# Nanobody replacements at the CARD domain of a pig inhibitor of apoptosis

A tyrosine on a helix presents its aromatic ring at this site on the CARD domain of a putative inhibitor of apoptosis from Sus scrofa. The rest of the site is mostly helical too, mixing isoleucines with polar and charged side chains. All structures and binding effects described here are computed, and none has been measured.

Target sequence: EPPNDLSLIRKNRMALFQHLTCVLPILDSLLIARVISEQEHDVIKQKTQTSLQARELIDIILVKGNYAATIFKNSLQEIDPMLYKHLFVQQ

Starting nanobody (VHH): QVQLQESGGGLVQPGGSLRLSCAASGSISSANFMGWYRQAPGKQREPVAISLKGGEEVYAEPVKGRFTISRDNAQNKVYLQMNSLKPEDTAVYYCWLFRIRKRDDSWGQGTQVTVSS

Predicted complex (target, then binder):
């Protein structure tokens, strides 16, 4: 079975923790698409370090499943296309 | 801001089919997400099917295999073909569009779908 978006995010979890810097715009997109709740959005937004925001965001995506993973992937592609390409196309 | 208008809702028996249409007042080719949400009485609005800018489609688990989204960028329309309808599909169905970089989302007024014997 071909890899799905959730498995690709899981595989790249540590790289996402280290390299995902545009967390707040992606977080806003996920809220607007109703992938995450306003409470989940606010909890992540309140963290003081981008790496902690990224960690919590990625872990929420992994819990919510393939639908959330696909929305995240396409949001990343729009907002940080270089990271998207590195993690999802070139690896 | 793009205006959206749904049509095609109605009353249908279990196992039946309906096709929803959403007409946009402007171009939809730049929309990162365009698709359908639904809200049943007393429940939160939830995603049903979303067409992504690159042609990818995403479906909520309860509708996979039964619903099909399609996009007509030339006519600025999106459709939802709903087959094998069940009573739990009863809801108001909303058309939705979102452009990430413009931070611009739009909702239609909704169209009622009722699945009852």
């Amino acid at each position: 079975e071909p890899p799905n978006d959730l498995s690709l995010i899981r595989k790249n979890r540590m790289a996402l923790f280290q390299h995902l810097t545009c967390v707040l715009p992606i977080l806003d997109s996920l809220l607007i698409a109703r992938v995450i709740s306003e409470q989940e959005h606010d909890v992540i937004k309140q963290k003081t370090q981008t790496s902690l925001q990224a960690r919590e965001l990625i872990d929420i995506i992994l819990v919510k499943g393939n639908y959330a993973a696909t929305i995240f992937k396409n949001s990343l592609q729009e907002i940080d296309p270089m990271l998207y390409k590195h993690l999802f196309v070139q690896q | 801001q793009v205006q959206l208008q749904e049509s095609g809702g109605g009353l249908v028996q279990p196992g039946g089919s309906l096709r929803l249409s959403c007409a946009a007042s402007g171009s939809i080719s730049s929309a990162n997400f365009m698709g359908w949400y639904r809200q049943a009485p007393g429940k939160q609005r939830e995603p049903v099917a979303i067409s992504l800018k690159g042609g990818e489609e995403v479906y909520a688990e309860p509708v996979k295999g039964r619903f099909t989204i399609s996009r007509d960028n030339a006519q600025n329309k999106v459709y939802l073909q709903m087959n094998s309808l069940k009573p739990e599909d009863t809801a108001v169905y909303y058309c939705w569009l979102f452009r990430i970089r413009k931070r611009d989302d739009s909702w239609g007024q909704g169209t009622q779908v009722t699945v009852s014997s």

Numbering runs sequentially along each chain, with no antibody scheme. At the start, the binder's CDR1 and CDR2 cover target Y67, T70, I71 and N74, while CDR3 reaches from target D28 and I32 to E78 and I79. Each design is made from, and compared with, the parent sequence, meaning the best one so far.

## F98I

With F98I in CDR3, computed binding goes down. The parent's phenylalanine rests against target S29 and I32, but the new design cannot be placed reliably, so its contacts are unknown. A smaller, branched side chain may cover this patch less well than a flat ring.

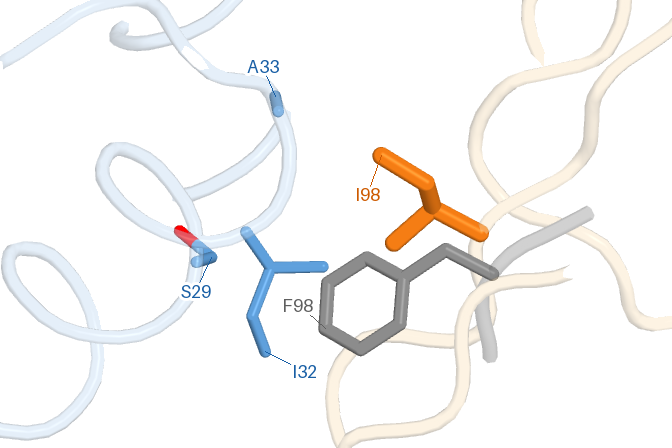
F98I beside target S29, I32 and A33, with the old side chain in gray, the new one in orange and target residues in blue. These views use one predicted model apiece and draw its polar contacts as dashes; a bond that most other predictions lack is treated as absent in the text.

## I100P

The CDR3 replacement I100P ranks lower than the parent sequence. Binder I100 lies against target S75, E78 and I79, and the proline design yields no dependable structure. Proline restricts the backbone and has less reach, so it could disturb both loop shape and packing.

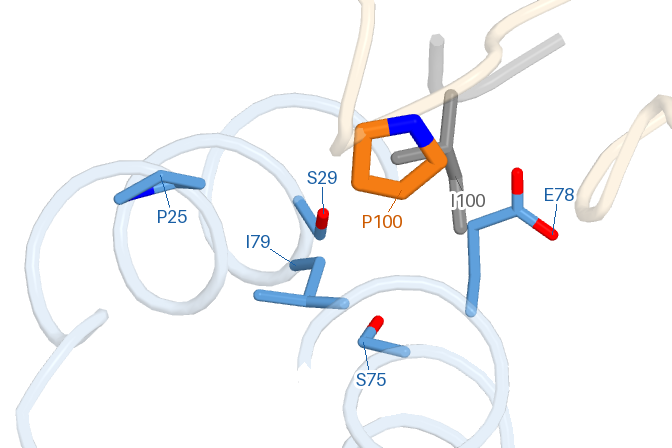
I100P with target P25, S29, S75, E78 and I79.

## F33W/V58I

Combining F33W in CDR1 with V58I in CDR2 makes the modelled interaction much stronger, and this design becomes the parent sequence. Binder W33 keeps the phenylalanine's contacts with target I71 and N74, extends to S75 and hydrogen-bonds to N74. Binder I58 adds target I71 to the valine's Y67 and T70.

Elsewhere, binder K53 gains a backbone hydrogen bond to target N74 and a salt bridge to E78, while binder N32 loses its hydrogen bond to E78. Tryptophan's larger ring plausibly suits this partly polar surface, though this design alone cannot separate the replacements.

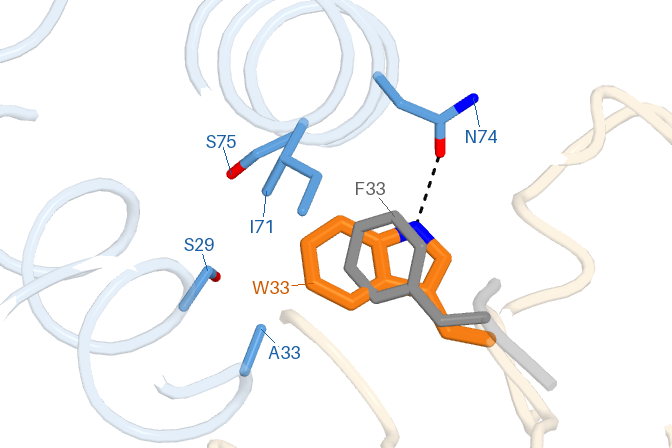
F33W with target S29, A33, I71, N74 and S75.

## L52F

Computed binding goes up with L52F in CDR2, which is carried forward. Leucine meets only target N74, whereas phenylalanine also covers T70 and I71. The broader packing appears to outweigh what is lost: the hydrogen bonds from binder W33 and K53 to target N74, and the contact of binder I58 with target I71.

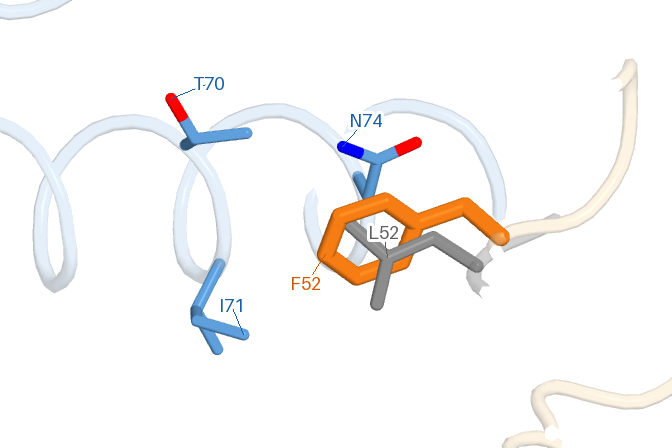
L52F with target T70, I71 and N74.

## F98S/D105G

The CDR3 pair F98S/D105G ranks far lower. In the parent sequence both residues touch target I32, and binder F98 also touches target S29. The new complex is too uncertain to interpret. Stripping side-chain bulk from around I32 is a likely cause, and glycine may also loosen the loop.

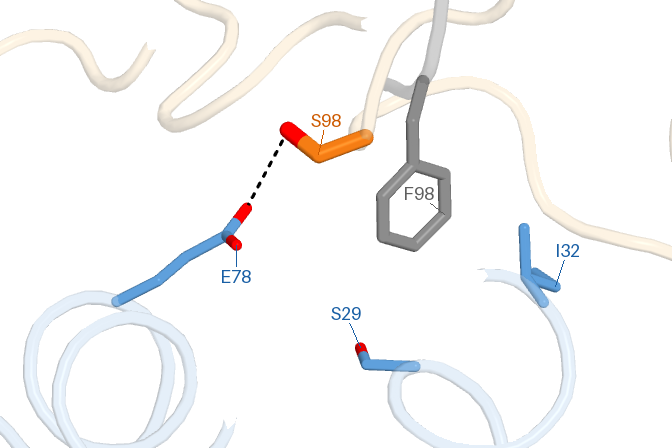
F98S with target S29, I32 and E78.

## D105E

D105E in CDR3 weakens the modelled interaction. The longer acid stays against target I32 and forms a salt bridge with R34, and binder R45 no longer sits close to that like charge. However, binder K53 loses its salt bridge to target E78, and binder I100 trades target S29 for I79. The new ion pair may not repay these shifts.

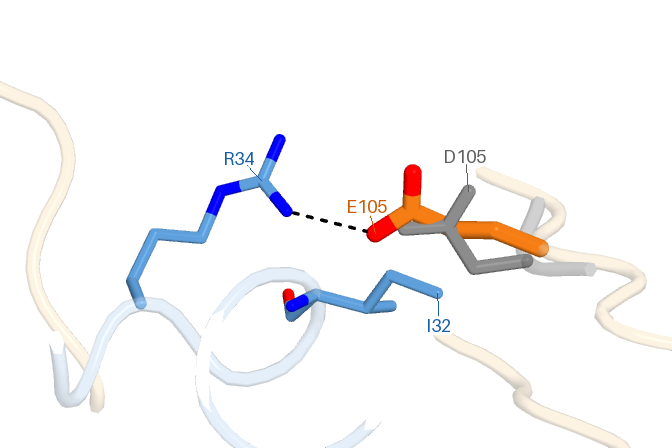
D105E with target I32 and R34.

## I58Q

The design carrying I58Q in CDR2 ranks lower. Glutamine touches target Y67 and T70 just as isoleucine does, so the contacts do not explain the drop. One possibility is that a polar amide, partly shielded from water without gaining a hydrogen bond, suits this spot less than a hydrocarbon.

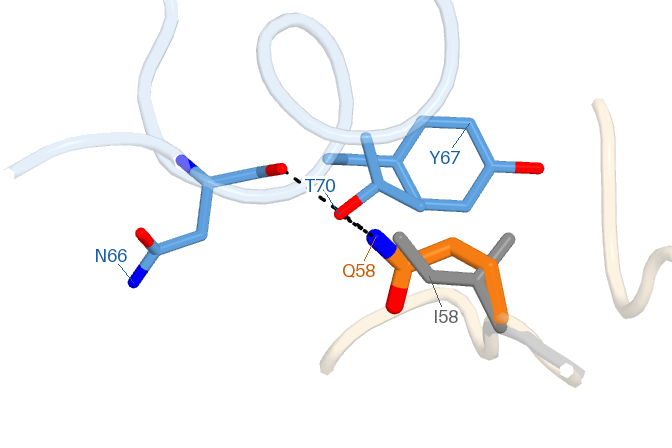
I58Q with target N66, Y67 and T70.

## I58V

Restoring the starting valine with I58V leaves computed binding about the same, and the parent sequence keeps isoleucine. Both side chains lie against target Y67 and T70. The extra carbon evidently adds little here, which suggests that F33W drove the earlier joint gain, although binder F52 was absent then.

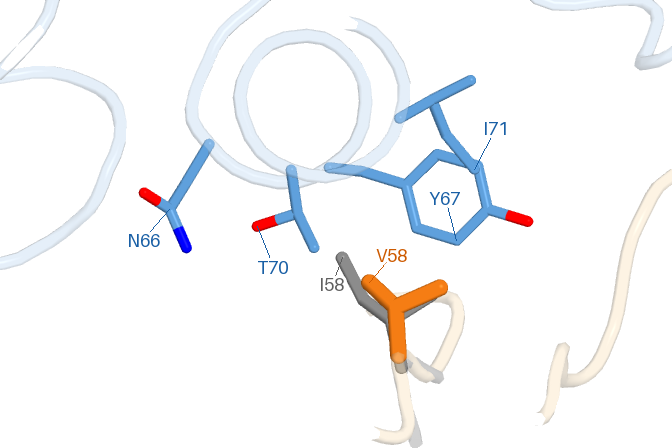
I58V with target N66, Y67, T70 and I71.

## Y59W

Y59W in CDR2 sends computed binding sharply down. Either ring only grazes target Y67, so direct contact does not account for the loss. Binder K53 loses its salt bridge to target E78, and binder I100 leaves target S29 and S75 for I79, hinting that the bulkier ring acts indirectly on how the loops sit.

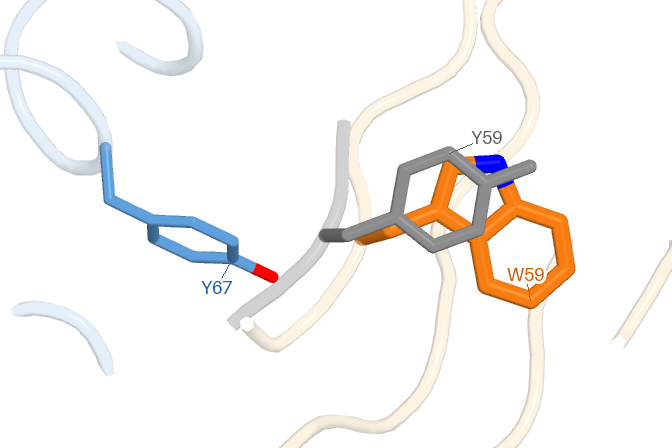
Y59W with target Y67.

## E56H

The modelled interaction gets much weaker with E56H in CDR2. Glutamate makes a salt bridge with target K73 and a hydrogen bond to N74, while histidine finds no lasting partner. The bridge from binder K53 to target E78 also disappears. The acid's favorable pairings seem to matter more than its repulsion from nearby target D5.

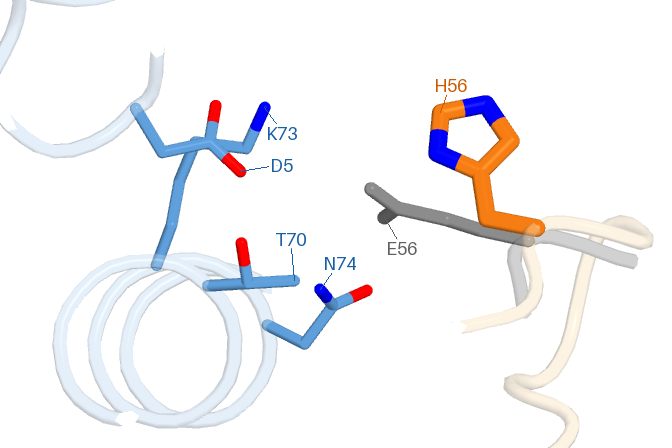
E56H with target D5, T70, K73 and N74.

## I58L

I58L in CDR2 ranks higher and joins the parent sequence. Leucine retains target Y67 and T70 and also reaches I71. It has the same volume as isoleucine but branches farther from the backbone, which probably lets it fill a space that isoleucine, valine and glutamine miss once binder F52 is present.

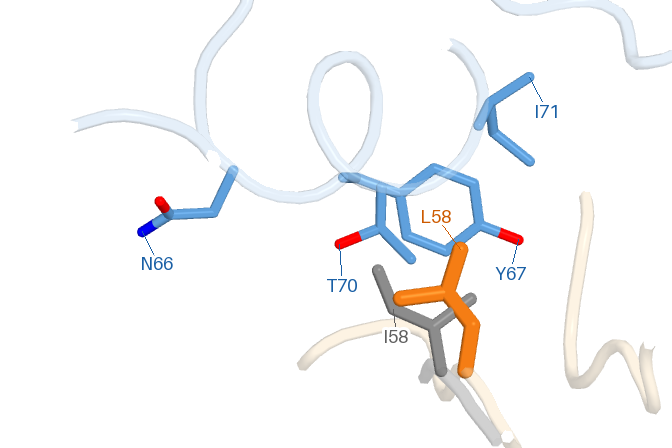
I58L with target N66, Y67, T70 and I71.

## D104T

With D104T in CDR3, the modelled interaction is essentially unchanged, and the replacement is not kept. Aspartate and threonine both merely brush target I32, consistent with a peripheral position whose charge matters little.

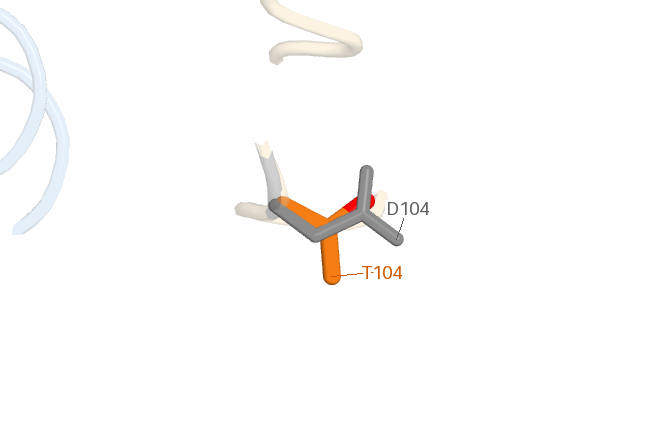
D104T, with no target residue near enough to be drawn.

## D105N

Computed binding goes down with D105N in CDR3. Asparagine preserves the contact with target I32 but removes the negative charge. Binder R45 now lies against target R34, and binder I100 loses target S75. Aspartate may help offset the arginines' positive charge, though the drop with glutamate implies that length matters as well.

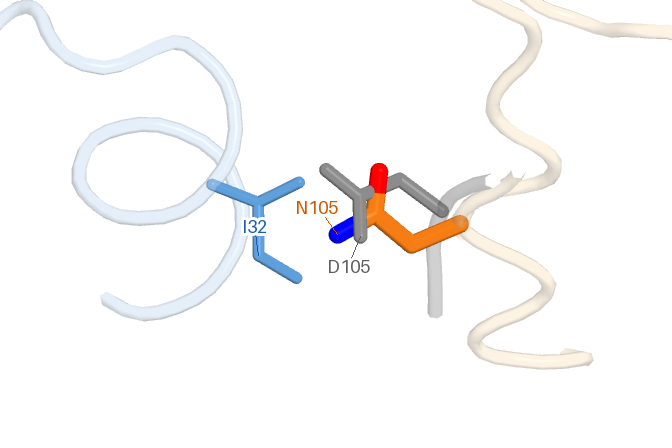
D105N with target I32.

## G54N/D105E

G54N in CDR2 together with D105E in CDR3 ranks lower. Where glycine has no stable contact, binder N54 hydrogen-bonds to target N74 and Q77, and binder E105 again pairs with target R34. These added contacts do not explain the result. D105E was unfavorable alone in an earlier parent sequence, so the effect of G54N remains open.

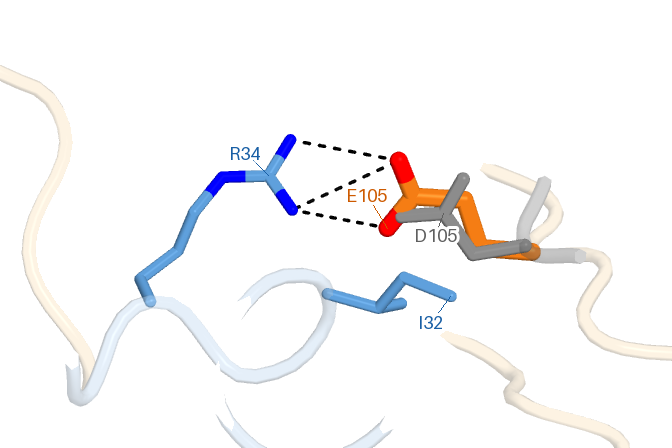
D105E from the G54N/D105E design, with target I32 and R34.

## F52T/R101H

Computed binding falls steeply for F52T/R101H, which alters CDR2 and CDR3. In the parent sequence, binder F52 covers target T70, I71 and N74, and binder R101 forms a salt bridge with target E78. No trustworthy arrangement emerges for the new design. Losing the ring, the positive charge or both could be responsible.

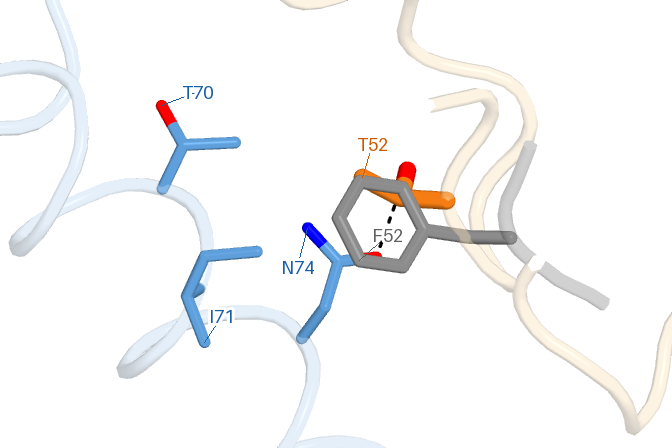
F52T with target T70, I71 and N74.

## W96F/F98W

Exchanging the CDR3 aromatics through W96F/F98W makes the modelled interaction far weaker. Binder position 96 loses its hold on target I32 and A33, while position 98 keeps I32 but gives up S29. The overall composition is identical, so the placement of each ring appears to be what counts.

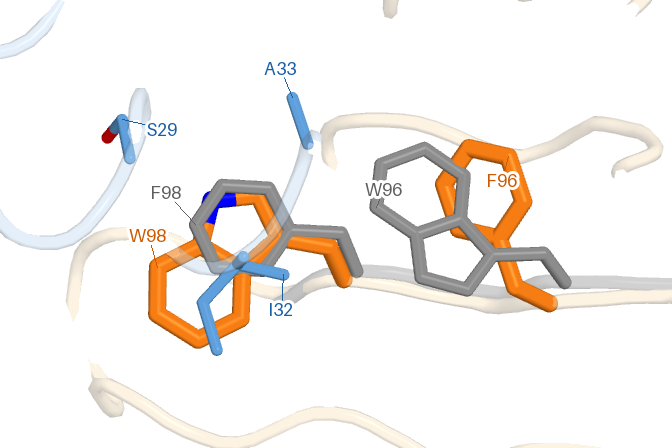
W96F/F98W with target S29, I32 and A33.

## L58W/F98A

L58W in CDR2 combined with F98A in CDR3 ranks lower than the parent sequence. Binder W58 touches target Y67 and T70 but misses I71, and binder A98 loses target S29 and scarcely reaches I32. New contacts from binder Y37 and I50 to target Y67 apparently do not compensate, and neither replacement can be blamed separately.

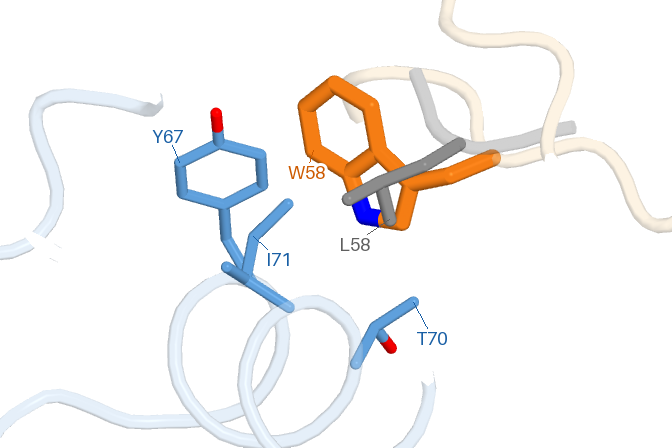
L58W with target Y67, T70 and I71.

## F33W/L52F/V58L

The best design overall carries F33W/L52F/V58L relative to the starting nanobody. It ranks far higher than the start, and its interface is predicted with confidence.

Final sequence: QVQLQESGGGLVQPGGSLRLSCAASGSISSANWMGWYRQAPGKQREPVAISFKGGEELYAEPVKGRFTISRDNAQNKVYLQMNSLKPEDTAVYYCWLFRIRKRDDSWGQGTQVTVSS

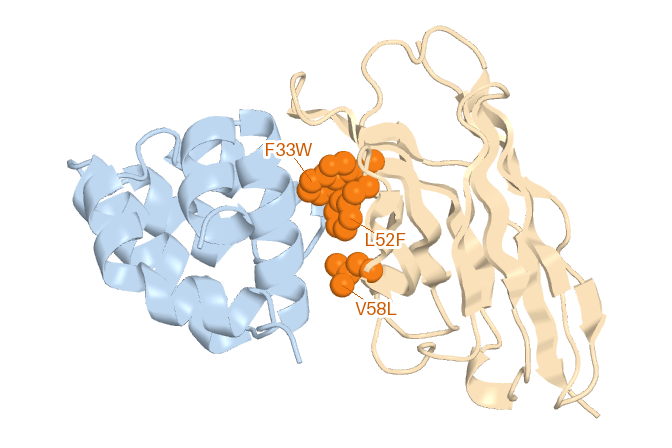
The whole final complex, with the target in pale blue, the binder in pale orange and the F33W/L52F/V58L side chains as orange spheres.

## What this target wants from a binder

The predictions favor broad, well-shaped packing around target I71 and its neighbors Y67, T70, N74 and S75. The binder supplies this with tryptophan at 33, phenylalanine at 52 and leucine at 58. Around target I32, they favor the original binder W96 and F98, along with a short acid at 105. Binder I100 provides aliphatic contact with target S75, E78 and I79.

Charged residues complete the modelled interface. An acid at binder 56, facing target K73 and N74, has the clearest support. Binder R101 and R103 pair with target E78 and D28, and framework Y37 hydrogen-bonds to the backbone of target A33, but none of these is tested alone.

The predictions disfavor shrinking binder F98, exchanging the CDR3 rings, and placing proline at 100, histidine at 56, glutamine at 58 or tryptophan at 59. An added salt bridge or hydrogen bond does not by itself raise computed binding here, whereas every design that ranks higher than its parent extends packing near target I71.